Researcher: The target is a DUF3240 domain-containing protein from Methylococcaceae, and the binder is an antibody Fv.

Target sequence: MSDFVLLTLLAPPQLEDPLVDWLLSTPAIQGFSSQAASSHSSRTEGMSLNEQVAGRTRRIRFEAQLSADGLRDTLNVLRTDFRGSGIHYWVTPVLDVGGL

Starting design: VH: QVQLQQWGAGLLKPSETLSLTCAVYGGSSSIYYWSWIRQPPGKGLEWIGEILNSGLIYYNPSLKSRVTMSVDTSKNQFSLKVSSVTAADTAVYFCARLTRPQSYMDVWGKGTTVTVSS VL: QSVLTQPPSASGTPGQRVSISCSGSSSNTDGDLVWWYQQLPGTAPKLLIFYNNKRPSGVPDRFSGSKSGTSASLAISGLRSEDEADYYCAAVDFSTDSTVFGTGTKVTVL

The two are predicted to dock like this:
Amino acid sequence: MSDFVLLTLLAPPQLEDPLVDWLLSTPAIQGFSSQAASSHSSRTEGMSLNEQVAGRTRRIRFEAQLSADGLRDTLNVLRTDFRGSGIHYWVTPVLDVGGL
Amino acid sequence: QVQLQQWGAGLLKPSETLSLTCAVYGGSSSIYYWSWIRQPPGKGLEWIGEILNSGLIYYNPSLKSRVTMSVDTSKNQFSLKVSSVTAADTAVYFCARLTRPQSYMDVWGKGTTVTVSS
Amino acid sequence: QSVLTQPPSASGTPGQRVSISCSGSSSNTDGDLVWWYQQLPGTAPKLLIFYNNKRPSGVPDRFSGSKSGTSASLAISGLRSEDEADYYCAAVDFSTDSTVFGTGTKVTVL
Repeated sequence: MSDFVLLTLLAPPQLEDPLVDWLLSTPAIQGFSSQAASSHSSRTEGMSLNEQVAGRTRRIRFEAQLSADGLRDTLNVLRTDFRGSGIHYWVTPVLDVGGL
Repeated sequence: QVQLQQWGAGLLKPSETLSLTCAVYGGSSSIYYWSWIRQPPGKGLEWIGEILNSGLIYYNPSLKSRVTMSVDTSKNQFSLKVSSVTAADTAVYFCARLTRPQSYMDVWGKGTTVTVSS
Repeated sequence: QSVLTQPPSASGTPGQRVSISCSGSSSNTDGDLVWWYQQLPGTAPKLLIFYNNKRPSGVPDRFSGSKSGTSASLAISGLRSEDEADYYCAAVDFSTDSTVFGTGTKVTVL
């Protein structure tokens, strides 16, 4: 039974191009999508003055499908290459995958 | 392939500013680290700092107050400044590019010998 | 700052296997990745191993890396006279977001 996970990255917008290149070069990743997002938090670290007033920050969200077997190695490289960058990530299971 | 050439003043007096430049030739990936490393005579490697093309910069904490690195993308140049030098800054200074495993190249310059006189 | 400790020297005769350890505190092993560099006398370092156990193109397969917990190891099998060099491990210290080089090991071929 194949086992896939969804890696979701929420990143500062200036890291969009580096993350696209990183995702394209990562062997375990079969494909990904990106979209603009707003992050809502009471924490103000790394926020501009306008963002602090609005209580939100601009982000780019990536969703990448990858094999569960490649997850640990992929996360280790991500932590190394983007350490201290302000990227938040989470991993969710994928029940079924296909194309039409 | 990526090639690195480095240059800068090799003999300095105490309190001067060390300034080194590294030029990058050839193609590159957009995800890599540009780094400076030094090696005092007869001693091991000491990492000075690194910078990503995205502008993320990391410095060795013990040197952070005296060190500045920059990238000039229009000239494909990568620079190091170390202020207020002393004899302890005498070393061979290397520039390097660290690439992702799938992109294959860890490329080092040949080194620049820097001597700080007494 | 964190320290990656290596033995100061290692030796072997041609054809033997030599192993070099690289060990650090738990903060040095955050991120779980180690690099190995070879420095031939009078030259710049050269990447031998990345991401614990992967070899760049052009590095002979007699060089291998491994990692277990907080300790990493470089092995040179079939030792040759051209392997006489200094060897350094490196890792990221995530408490300072810095790269740390190991203390270095001089390999002598007897």

How does this design sit on the target?

Modeller: Every structure and effect on binding here comes from computation, not experiment. Numbering is sequential along each chain and follows no antibody scheme.

Target Arg83 forms a salt bridge with VH Glu50, hydrogen-bonds with VH Tyr58 and VL Asp97, and lies against VL Val92 and Phe94. VL Leu33, Trp35 and Tyr51 cover the target helix at Asn76, Val77 and Thr80. VH Arg100 pairs with target Asp81 and rests on target Trp22.

Researcher: The first trial combines VL L33N and D97Y. Is predicted binding better, worse or the same?

Modeller: Far worse. Leu33 in CDR-L1 lies against target Asn76 and Val77, while Asp97 in CDR-L3 contacts target Arg83 and hydrogen-bonds to it through its own backbone. The variant has no reliable pose, so its contacts are unknown. Losing a nonpolar contact or an acid beside arginine could be costly, but the replacements cannot be separated. The starting design remains the incumbent.

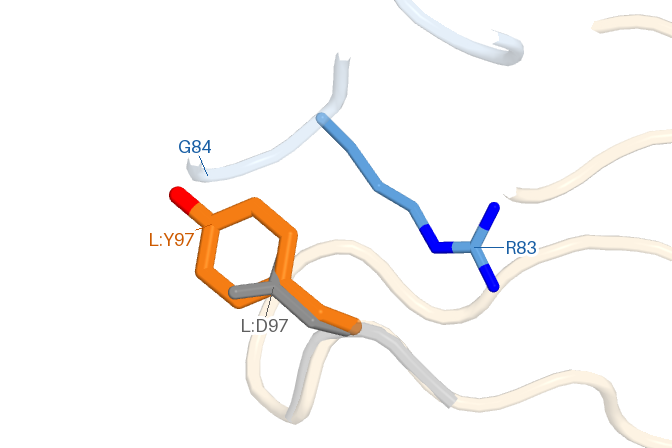
VL D97Y near target Arg83 and Gly84, overlaid on the earlier pose, with the old side chain gray, the new one orange and target residues blue. These views use one predicted model apiece and draw its polar contacts as dashes; only those that persist from model to model count as bonds in the text.

Researcher: Would dropping VH Q102W from the panel mean missing a better binder?

Modeller: No, drop it; predicted binding declines sharply. Gln102 in CDR-H3 hydrogen-bonds to the backbone of target Ser25 and touches target Pro27. With tryptophan, the binder cannot be placed with confidence. The rigid indole may be too bulky for a spot that suits a flexible amide.

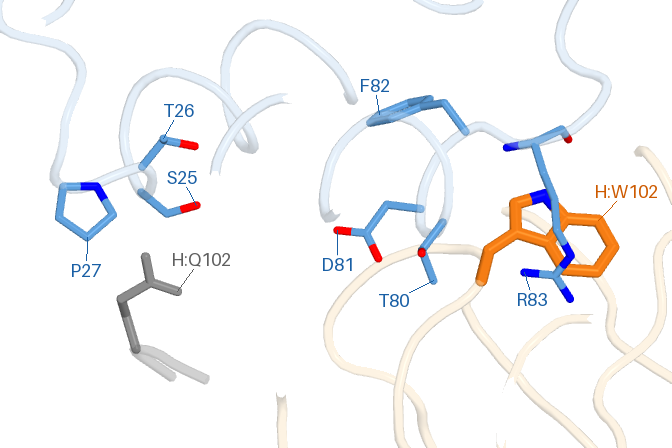
VH Q102W overlaid on the earlier pose, with target Ser25 to Pro27 and Thr80 to Arg83.

Researcher: Do VH I31F and Y33V together undermine what the incumbent does well?

Modeller: No, they are predicted to build on it, and both carry forward. These CDR-H1 positions originally touch target Asp21 and Asp81, respectively, yet neither new side chain holds a steady contact. Instead, VH Tyr32 gains packing and a hydrogen bond with target Asp81, and VH Leu56 meets target Phe82. The benefit may come from neighbours settling differently, with neither replacement individually creditable.

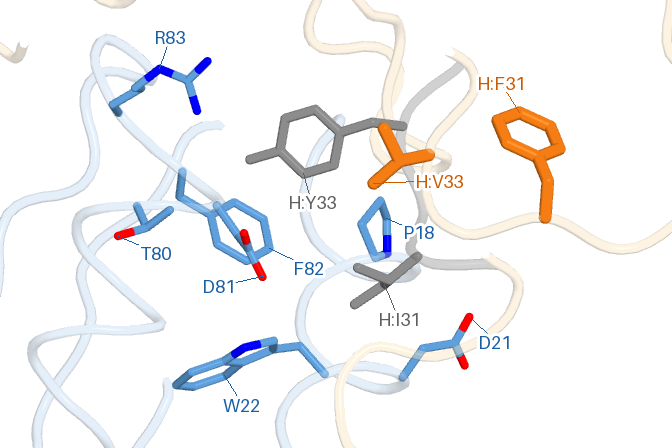
VH I31F and Y33V with target Pro18, Asp21, Trp22 and Thr80 to Arg83.

Researcher: How do VH Y58L and VL S98Y affect the thermodynamic favourability of binding?

Modeller: It goes down in the prediction, so neither is kept. Tyr58 in CDR-H2 lies along target Arg83 and hydrogen-bonds to its backbone. Leucine has no side-chain group for that bond and only grazes the arginine. In CDR-L3, Ser98 brushes the same residue, whereas tyrosine finds no lasting contact. The pose shifts, VH Tyr32 and Leu52 lose target Asp81, and VH Arg100 gains a salt bridge to it but approaches the like charge of target Arg83. Either replacement could be responsible.

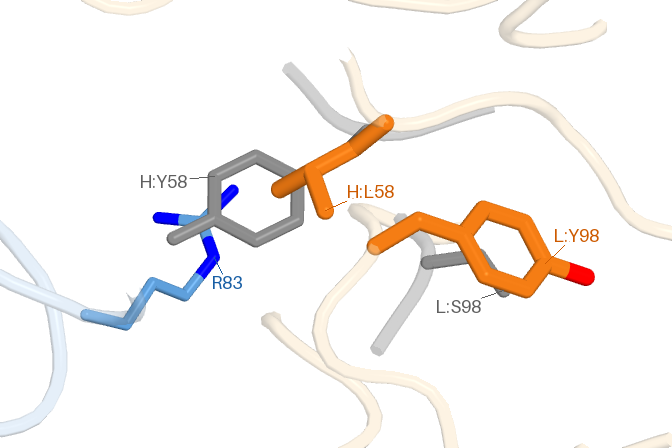
VH Y58L and VL S98Y near target Arg83, with the old binder overlaid on the new pose.

Researcher: What happens to affinity with VL G31R and V92I?

Modeller: Predicted affinity falls, and the incumbent stays. Gly31 in CDR-L1 hardly reaches target Asn76 and Arg79. Arginine makes a backbone hydrogen bond to the former and presses against the latter, bringing two positive charges together. In CDR-L3, position 92 trades target Arg83 for Thr80. VH Phe31 and Arg100 gain contacts with target Asp81 as VH Tyr32 loses them. Repulsion or poorer packing around target Arg83 could outweigh the gains.

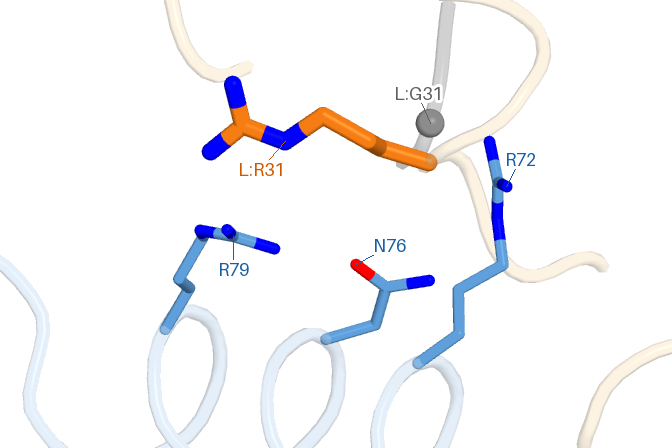
VL G31R with target Arg72, Asn76 and Arg79.

Researcher: Is VL S98Q alone better than the incumbent, worse or the same?

Modeller: Far worse for predicted binding, so it is discarded. Serine's faint contact with target Arg83 disappears, and glutamine finds no stable partner. VH Tyr32 again loses target Asp81, while VH Phe31 gains target Asp81 and Phe82. A longer side chain may disturb CDR-L3, but these contacts do not explain so large a decline.

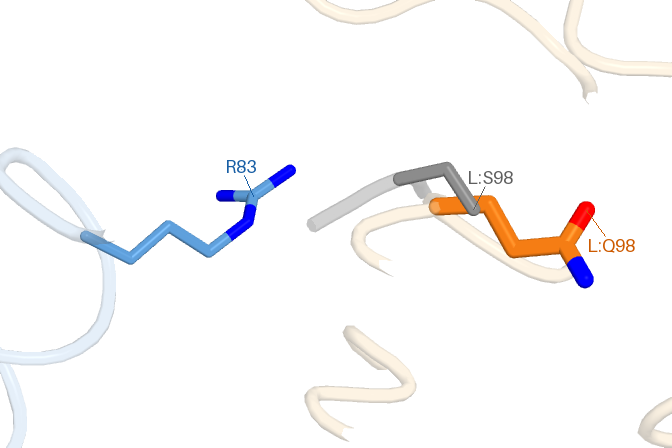
VL S98Q beside target Arg83.

Researcher: Would dropping VH G55V mean missing a better binder?

Modeller: Yes, keep it; it is predicted to bind better and joins the incumbent. Glycine at this CDR-H2 position has no steady contact, whereas valine reaches target Gln14, Leu15 and Pro18, plausibly burying nonpolar surface. VH Phe31, Leu52 and Asn53 also gain target Trp22, Phe82 and Pro18, respectively, as VH Ser54 leaves that proline. VH Tyr32 loses target Asp81 here too, so that contact appears dispensable.

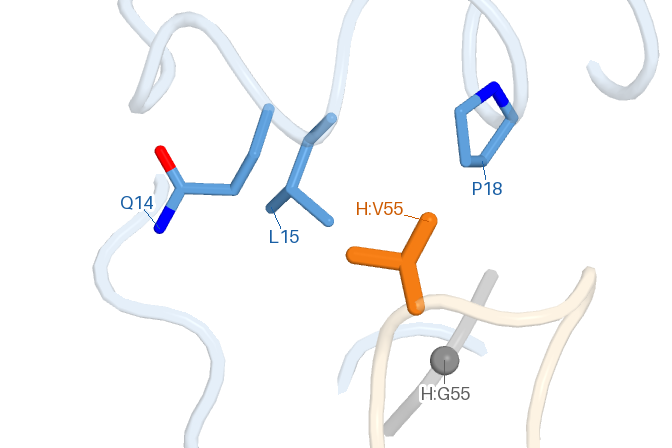
VH G55V with target Gln14, Leu15 and Pro18.

Researcher: Does VL G31R, now paired with VL T99N, undermine the incumbent?

Modeller: No, predicted binding keeps pace, though neither replacement is adopted. Arginine again turns glycine's marginal contact into packing against target Arg79, with charge repulsion perhaps cancelling the benefit. Position 99 in CDR-L3 only skims target Arg83 either way, and VH Tyr58 gains a hydrogen bond to the backbone of target Asp81. This casts suspicion on VL V92I in the earlier pairing, although the backgrounds differ.

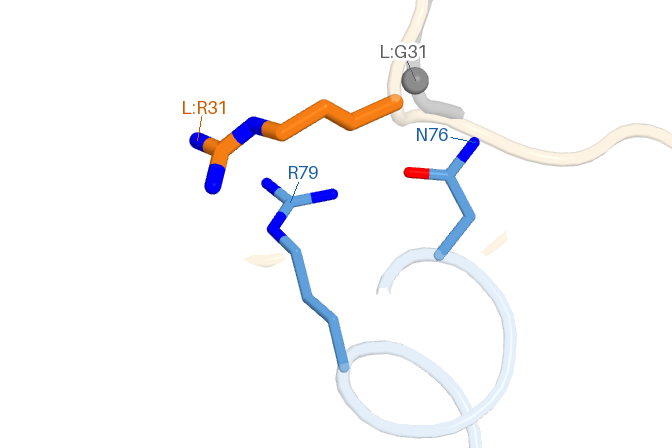
VL G31R with target Asn76 and Arg79.

Researcher: How does VH L56Y affect the favourability of binding?

Modeller: Computed favourability goes down steeply, so leucine stays. In CDR-H2 it nestles against target Leu15, Phe82 and Ser85. Tyrosine keeps the first and last and hydrogen-bonds to the serine's backbone, but loses the phenylalanine. VH Leu52 also loses target Asp81 and Phe82, and VH Asn53 loses its hydrogen bond to target Asp21. The larger ring seems to disrupt more than its new bond repays.

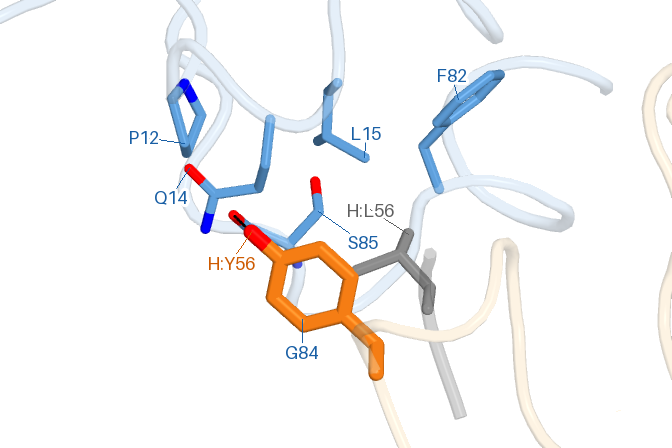
VH L56Y with target Leu15, Phe82, Ser85 and nearby residues.

Researcher: What happens to affinity when VH W34D and Y58N are introduced?

Modeller: Predicted affinity rises, and both enter the incumbent. Asn58 keeps the hydrogen bond to the backbone of target Arg83 without tyrosine's packing, and VL Thr99 gains a hydrogen bond to that arginine. VH Phe31 picks up target Pro18 as VH Val55 releases it, while VH Leu52 loses target Asp81 and VH Asn53 its bond to target Asp21.

A compact amide may be all position 58 needs. However, position 34 in CDR-H1, with no steady target contact before or after, could contribute indirectly.

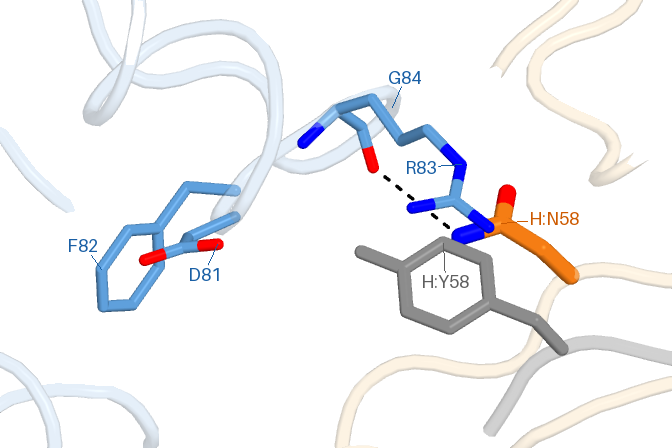
VH Y58N with target Asp81, Phe82, Arg83 and Gly84.

Researcher: Is VL S98A better, worse or the same?

Modeller: About the same in predicted binding, so serine stays. Both residues just brush target Arg83, suggesting that the hydroxyl adds little. Alongside the glutamine and tyrosine trials, this points to small size as the useful property.

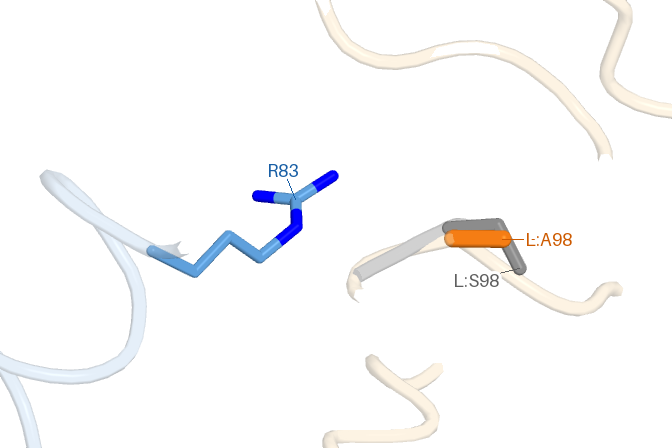
VL S98A beside target Arg83.

Researcher: Would I miss a better binder by dropping VH M105E?

Modeller: No, it is expected to bind about the same and is left out. Neither methionine nor glutamate at this CDR-H3 position consistently touches the target, which may be why the added charge matters little.

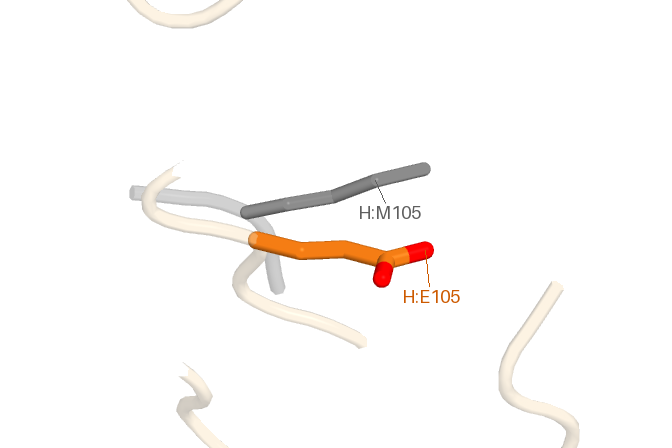
VH M105E, with no target residue close enough to be drawn.

Researcher: Do VL S95N and T99L undermine what the incumbent does well?

Modeller: No, modelled binding keeps pace, and the incumbent stands. In CDR-L3, position 95 has no regular target partner in either form. Leu99 gives up threonine's hydrogen bond to target Arg83 for a glancing contact, so that bond does not appear essential.

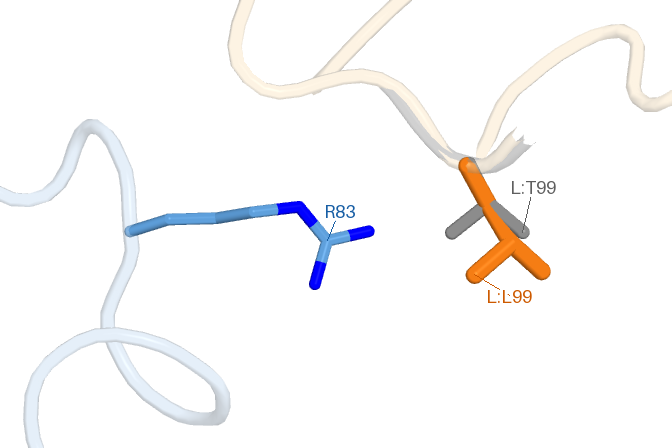
VL T99L beside target Arg83.

Researcher: How is the favourability of binding affected by VH I57T and S103G?

Modeller: It is predicted to be essentially unaffected, and neither is retained. Position 57 in CDR-H2 and position 103 in CDR-H3 lack persistent target contacts before and after. VL Leu33 gains contact with target Asn76, without evident net benefit.

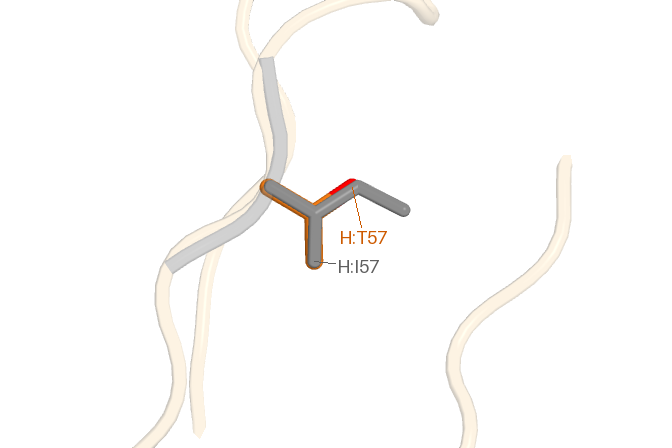
VH I57T, with no target residue near enough to be drawn.

Researcher: What happens to affinity with VH N58A and VL F94K?

Modeller: Predicted affinity falls, so both are rejected. Alanine loses asparagine's hydrogen bond to the backbone of target Arg83. Phe94 in CDR-L3 lies across target Arg79 and Thr80, whereas lysine holds neither and may be repelled by the arginine. Each replacement removes contacts, and their shares of the decline are unknown.

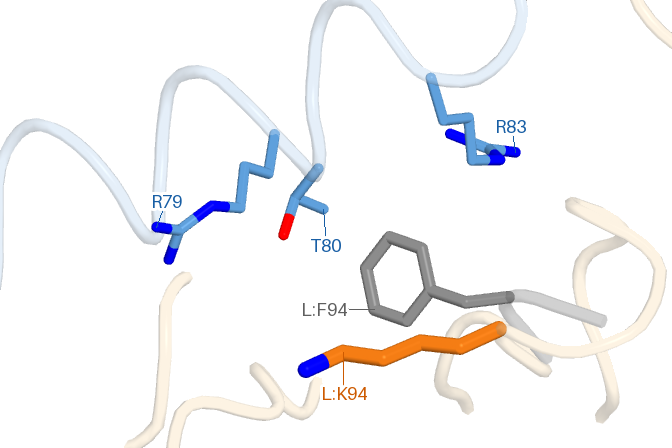
VL F94K with target Arg79, Thr80 and Arg83.

Researcher: Which design is best overall?

Modeller: The one carrying VH I31F, Y33V, W34D, G55V and Y58N, with VL unchanged. Its predicted binding is far better than the starting design's, and its interface is modelled with confidence.

Final design: VH: QVQLQQWGAGLLKPSETLSLTCAVYGGSSSFYVDSWIRQPPGKGLEWIGEILNSVLINYNPSLKSRVTMSVDTSKNQFSLKVSSVTAADTAVYFCARLTRPQSYMDVWGKGTTVTVSS VL: QSVLTQPPSASGTPGQRVSISCSGSSSNTDGDLVWWYQQLPGTAPKLLIFYNNKRPSGVPDRFSGSKSGTSASLAISGLRSEDEADYYCAAVDFSTDSTVFGTGTKVTVL

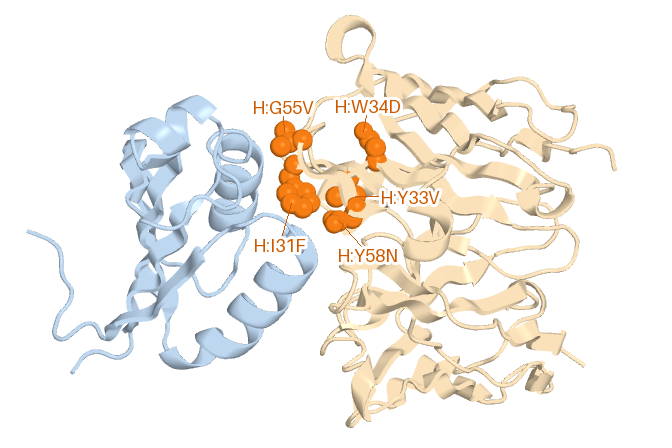
The final complex, with the target pale blue, the binder pale orange and side chains that differ from the start as orange spheres.

Researcher: What does this target want from a binder?

Modeller: The predictions favour surrounding target Arg83 with an acid at VH 50, packing from VL Val92 and Asp97, and a side chain at VH 58 that can hydrogen-bond to its backbone. In the best design, VH Arg100 and VL Tyr51 engage target Asp81, though neither is varied, and VL Leu33, Trp35 and Phe94 lay nonpolar surface along the helix around target Thr80.

They also favour aliphatic side chains in CDR-H2: valine at VH 55 against target Gln14 and Leu15, and leucine at VH 56 beside target Gly84 and Ser85. Aromatic VH Phe31 ends up spanning target Pro18, Asp21, Asp81 and Phe82, although its own contribution is not isolated. VL 98 does best kept small.

The clearest things to avoid are tyrosine at VH 56, tryptophan at VH 102 and glutamine at VL 98. Paired trials also caution, less firmly, against polar replacements at VL 33 and 94, tyrosine at VL 97 and isoleucine at VL 92. An added hydrogen bond is no assurance of better predicted binding if it costs the packing around it.